# A helical minibinder on the strands of a Flavobacterium hydrolase

The surface covered by this 87-residue minibinder was a patch of β-strands and adjoining loops on a lipid-binding hydrolase from Flavobacterium, where aromatic and aliphatic side chains lay among glycines, threonines and charged groups.

The target sequence, possibly one domain of the protein, was: MREIYFFMKKYYYLIITAFLLISCTEDVKFNTPAFQGLKNNVFWRAQNYTAYTKTNGDLIIEGGLGVDAVSLKLPSPTPKTYILGVDNLTTASYLNRFTADTPEFATGTNKGSGQIVITEFNAEKMTISGTFRFNAPNTDDKDLENPSVTFTEGVFYKIPYTPTANF

The starting binder was: NNNDEDKFLDEELLEKLLAVLKRQGASEEDIKKVEEAAKRNTRQGIKEVIEVAEKVLKESKGDSEQDEEDRAILTFVIPLLKLQLLQ

The binder's fifth helix laid Phe76, Pro79, Leu80 and Leu83 across the strands, while its Asp10, Glu12 and Lys16 formed salt bridges with target Lys158 or Glu120. Each variant carried one substitution in the template, meaning the best design up to that point. All structures and effects on binding were computed, and none was measured.

## The amino terminus and the loop around target Phe30

The first variant changed glutamate 5 to glutamine in the binder's first helix, where the glutamate had only grazed target Phe30. It was predicted to associate about as readily as the template, which was retained. Gln5 brushed target Phe30, Asn31 and Thr32, suggesting that the charge mattered little at so light a contact.

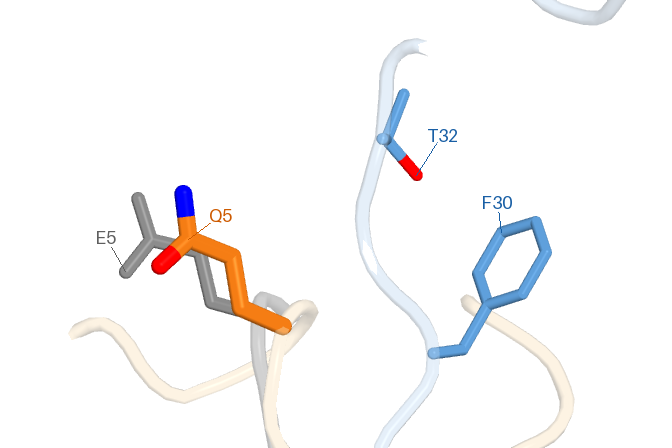
Glutamate 5 (gray, old) to glutamine (orange, new), beside target Phe30 and Thr32 (blue). The close-ups each come from a single predicted structure, whose polar contacts are dashed; the text counts only contacts that most of the models share.

Next door, aspartate 6 to phenylalanine replaced a residue that had skimmed target Val28, Lys29 and Phe30. The calculations suggested poorer binding. No reliable bound arrangement emerged, so contacts could not explain the loss.

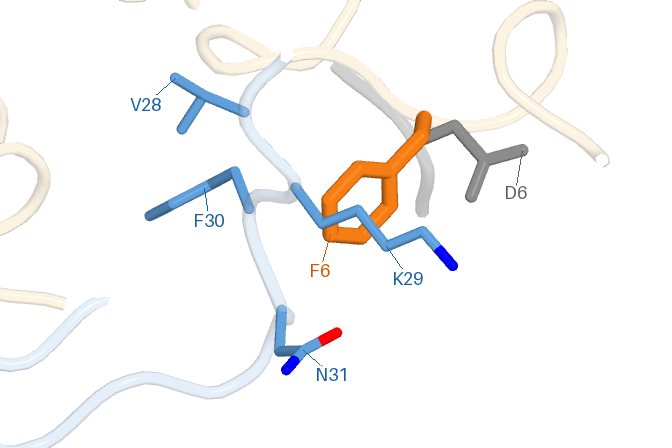
Aspartate 6 to phenylalanine, overlaid on the template's pose near target Val28 through Asn31.

## The fifth helix across the strands

Leucine 83 to phenylalanine enlarged a side chain seated against target Gln36, Gly37, Leu38 and Phe43. With this substitution the modelled complex weakened. The binder could not be placed with confidence, perhaps because a rigid ring fitted the leucine's seat poorly.

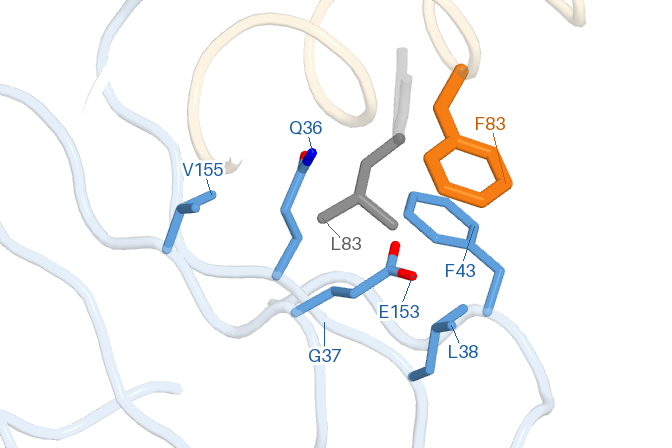
Leucine 83 to phenylalanine, with target Gln36, Gly37, Leu38 and Phe43.

Phenylalanine 76 to glutamate put a charge where a ring had covered target Gly130, Thr131, Val155 and Tyr157. It was predicted to be roughly binding-neutral and was not kept. Glu76 hydrogen-bonded to target Thr119 and lay against Thr131 and Tyr157, while binder Leu80 also reached Tyr157. These gains may have offset the missing ring.

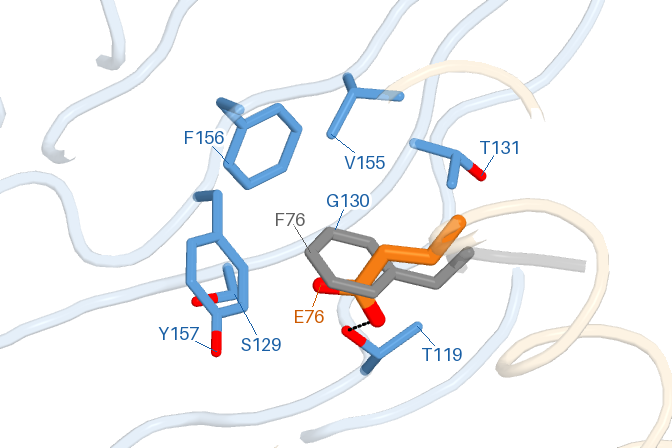
Phenylalanine 76 to glutamate, with target Thr119, Thr131 and Tyr157.

Proline 79 to histidine altered a helical residue resting on target Glu153 and Val155. When it was introduced, the predicted complex was far tighter, and this variant became the template. His79 retained only the Glu153 contact, so added packing was no explanation. Restoring the backbone NH that proline lacks may have steadied the helix, and the polar imidazole may have suited its acidic neighbor.

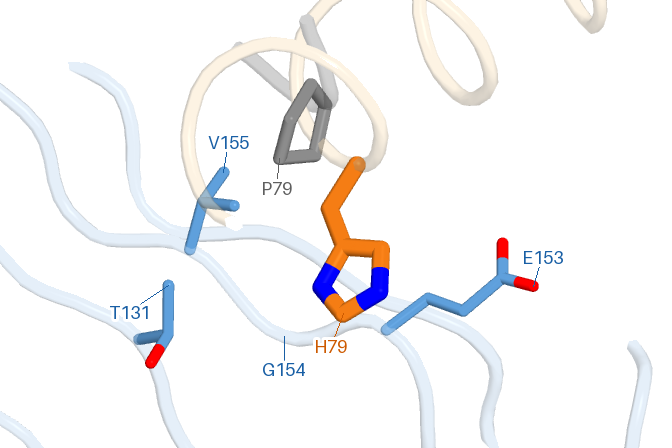
Proline 79 to histidine, with target Thr131, Glu153 and Val155.

Earlier in the helix, alanine 72 to arginine lengthened a side chain that had scarcely reached target Val117 and Thr119. This variant was expected to associate about as readily as the template and was set aside. Arg72 met target Lys80 and Val117, and binder Phe76 reached Thr119, but the nearness of two positive charges possibly cancelled any benefit.

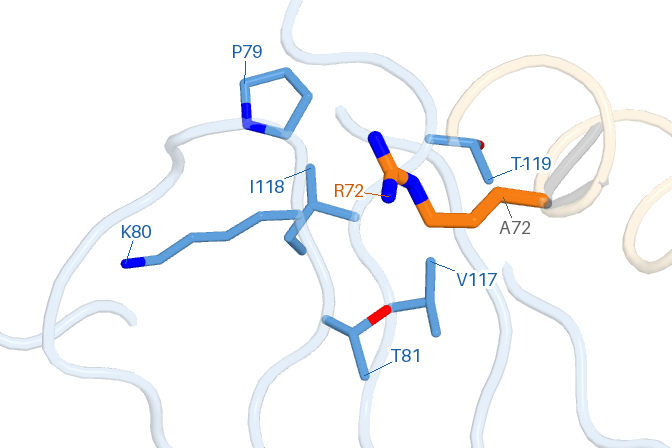
Alanine 72 to arginine, with target Lys80, Val117 and Thr119.

Phenylalanine 76 to serine removed the ring spanning target Gly130, Thr131, Val155 and Tyr157. Modelling pointed to poorer binding. Ser76 only grazed Thr131 and Val155. Although binder Asp10, His79 and Leu80 gained contacts, serine was probably too short to cover the surface that phenylalanine or glutamate had reached.

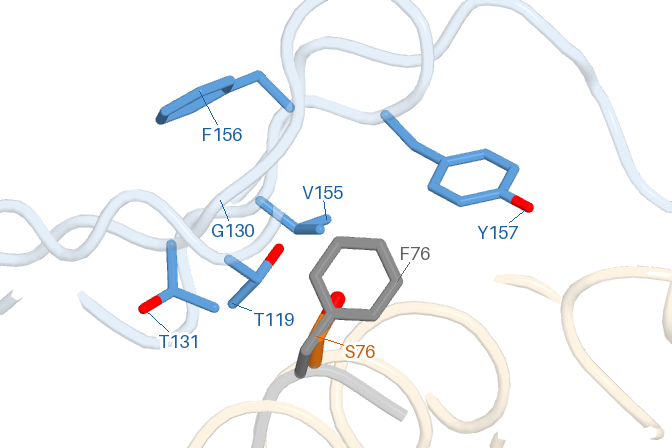
Phenylalanine 76 to serine, with target Gly130, Thr131, Val155 and Tyr157.

Histidine 79 to phenylalanine exchanged the polar ring beside target Glu153 for a nonpolar one. Owing to this change, the computed complex weakened greatly. It had no dependable geometry, but the result hinted that histidine offered more than a ring and the absence of proline.

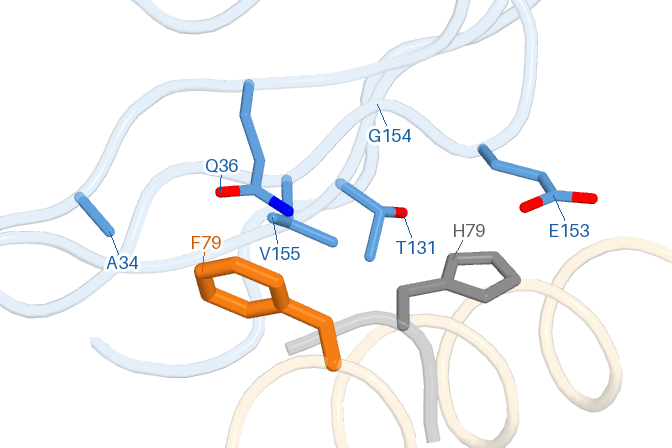
Histidine 79 to phenylalanine, with target Gln36, Thr131, Glu153 and Val155.

Leucine 80 to phenylalanine enlarged a residue that, in this template, leaned on target Phe30 alone. The substitution was a predicted gain for binding and joined His79 in the template. Phe80 kept Phe30 and added target Val155 and Tyr157, its broad hydrophobic face apparently linking the loop to the strands.

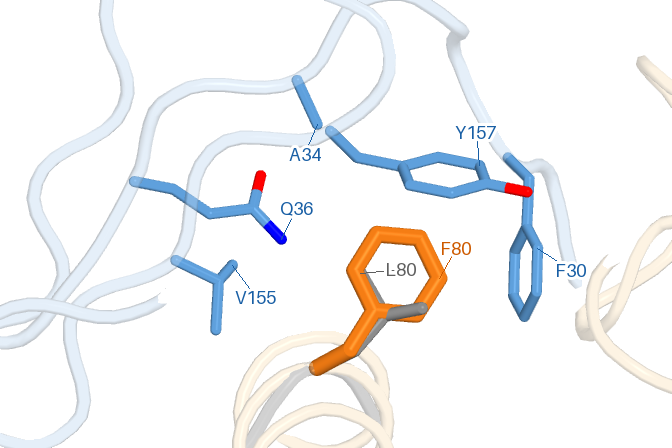
Leucine 80 to phenylalanine, with target Phe30, Val155 and Tyr157.

## The second helix at the charged rim

Glutamate 11 to lysine reversed the charge of a binder residue with no lasting target contact. With lysine in place, the modelled complex was essentially no different, and the template stood. Lys11 found no steady partner either, which probably explained the indifference.

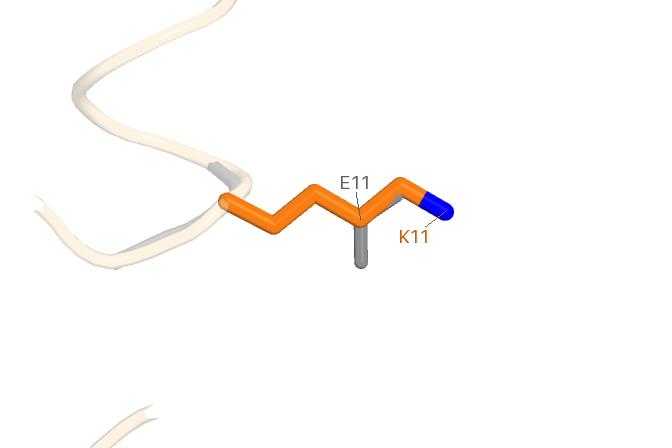
Glutamate 11 to lysine, with no target residue near enough to be drawn.

## The strands from target Tyr157 to Phe43

Phenylalanine 76 to tyrosine added a hydroxyl to the ring lying on target Gly130, Thr131, Val155 and Tyr157. The variant was predicted to associate far less readily than the template, and its placement was uncertain. Since flexible glutamate had been tolerated in an earlier template, lack of room at the ring's tip seemed a likelier cause than polarity alone.

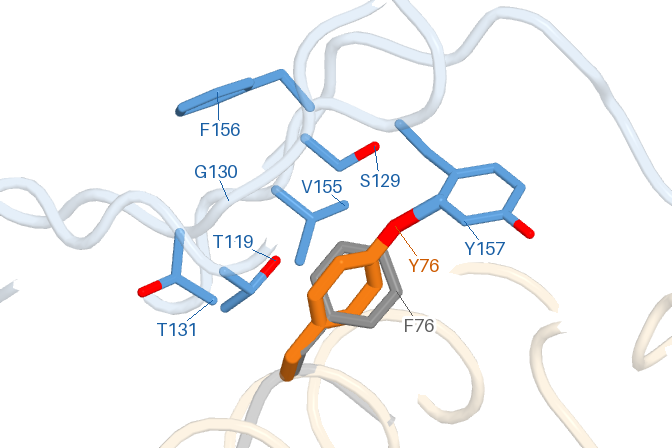
Phenylalanine 76 to tyrosine, with target Thr119, Gly130, Thr131 and Tyr157.

Histidine 79 to glycine deleted the side chain touching target Glu153. The calculations indicated much poorer binding and settled on no convincing complex. Glycine presumably both surrendered the contact and loosened the helix.

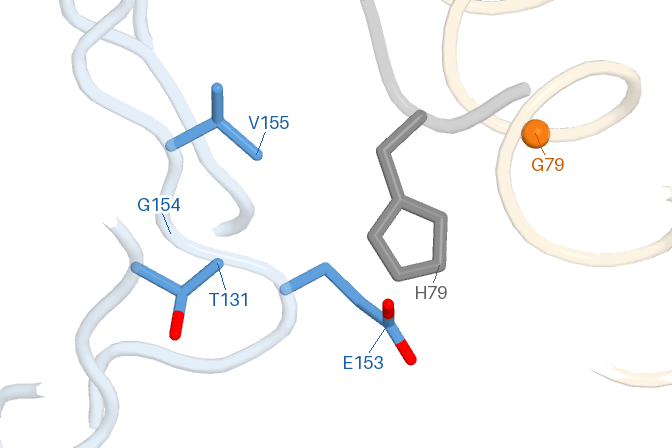
Histidine 79 to glycine, with target Glu153, Gly154 and Val155.

Leucine 83 to tyrosine brought a phenol to the leucine's place against target Gln36, Gly37, Leu38 and Phe43. As a result, the predicted complex weakened sharply. Tyr83 kept those neighbors, added target Glu153 and Val155, and hydrogen-bonded to the Glu153 backbone, but binder Gln87 lost its hold on Phe43. The bulky ring may have displaced the end of the helix.

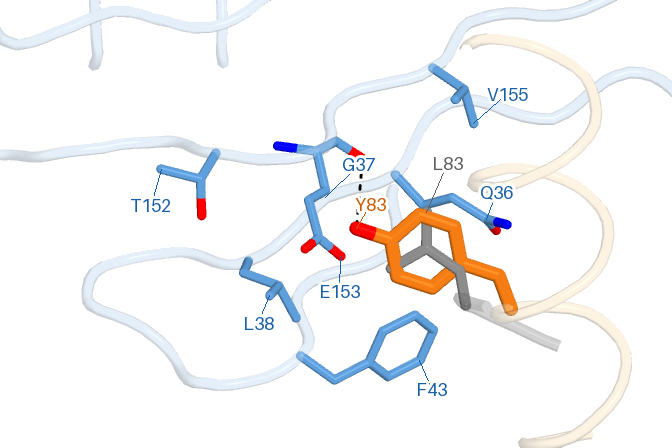
Leucine 83 to tyrosine, with target Gln36, Phe43, Glu153 and Val155.

Leucine 83 to methionine offered the same seat an unbranched hydrophobic chain. This was computed to be a loss for binding. Met83 preserved the leucine's partners and added target Glu153, so the contacts did not account for it. Ordering a more flexible chain may have carried a cost.

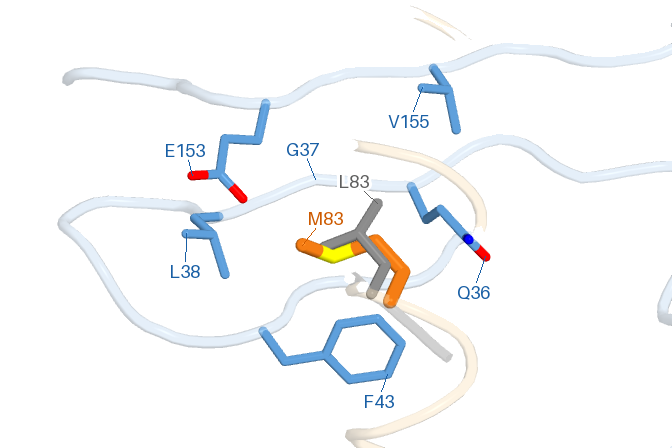
Leucine 83 to methionine, with target Gly37, Leu38, Phe43 and Glu153.

Leucine 83 to arginine placed a long, charged residue where leucine had met target Leu38, Phe43 and their neighbors. When it was introduced, the modelled complex was much weaker. No trustworthy arrangement was found, plausibly because both size and charge were ill suited to this largely nonpolar site.

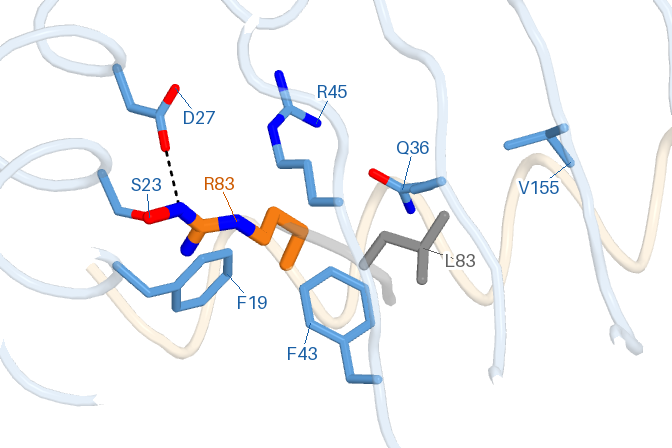
Leucine 83 to arginine, with target Gln36, Phe43 and Arg45.

Histidine 79 to phenylalanine then recurred, replacing the contact with target Glu153 in a template that now held Phe80. The computation suggested poorer binding. Phe79 lay against target Thr131, Glu153 and Val155, binder Phe80 reached target Ala34, and binder Gln84 hydrogen-bonded to the backbone of target Lys29. These additions apparently did not repay the loss of a polar ring beside the carboxylate.

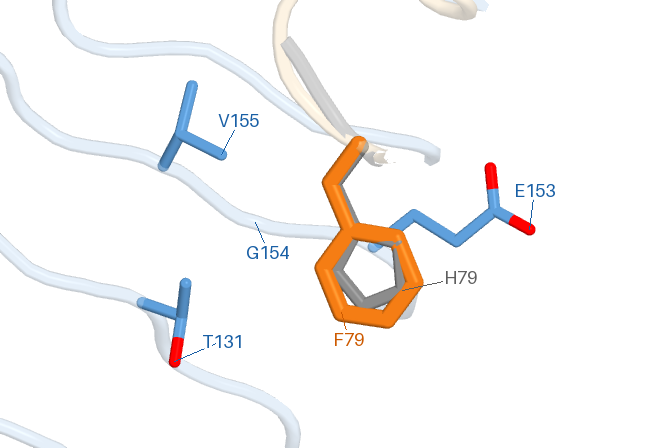
Histidine 79 to phenylalanine, with target Thr131, Glu153, Gly154 and Val155.

## The end of the fifth helix beside target Phe30

Glutamine 84 to isoleucine replaced a polar side chain resting against target Phe30. With this change the predicted complex weakened. Ile84 still touched Phe30, leaving the cause unclear, although a β-branched residue may have suited the helix less well.

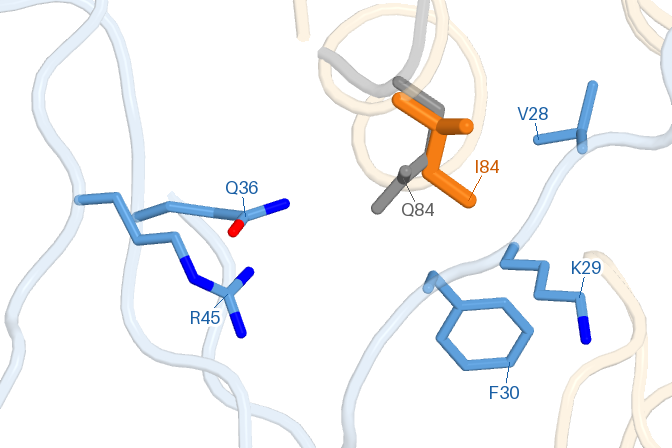
Glutamine 84 to isoleucine, with target Val28, Lys29 and Phe30.

## The interface as a whole

The best design combined proline 79 to histidine with leucine 80 to phenylalanine. It was predicted to bind far better than the starting design, with a confidently modelled interface.

Its sequence was: NNNDEDKFLDEELLEKLLAVLKRQGASEEDIKKVEEAAKRNTRQGIKEVIEVAEKVLKESKGDSEQDEEDRAILTFVIHFLKLQLLQ

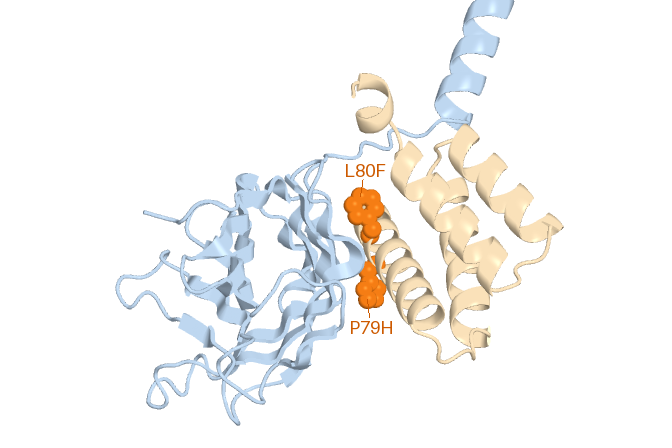
The final complex, with the target pale blue, the binder pale orange, and the His79 and Phe80 side chains as orange spheres.

The predictions favored a fifth helix with closely fitted side chains: histidine at 79 beside target Glu153, phenylalanine at 80 across Phe30, Val155 and Tyr157, and leucine at 83 against Gln36, Gly37, Leu38 and Phe43. Position 76 called for enough reach to cover target Thr131 and Tyr157, which phenylalanine supplied and glutamate matched in the starting design. Glutamine was preferred to isoleucine at 84. Binder Asp10, Glu12 and Lys16 maintained salt bridges at the rim, though none was varied, and the substitutions at 5, 11 and 72 made little difference.

The predictions disfavored proline, glycine or phenylalanine at 79, serine or tyrosine at 76, phenylalanine at 6, and the aromatic, longer or charged replacements tried for Leu83. Additional contacts often brought no predicted gain, and a match in shape and polarity appeared to be the better guide.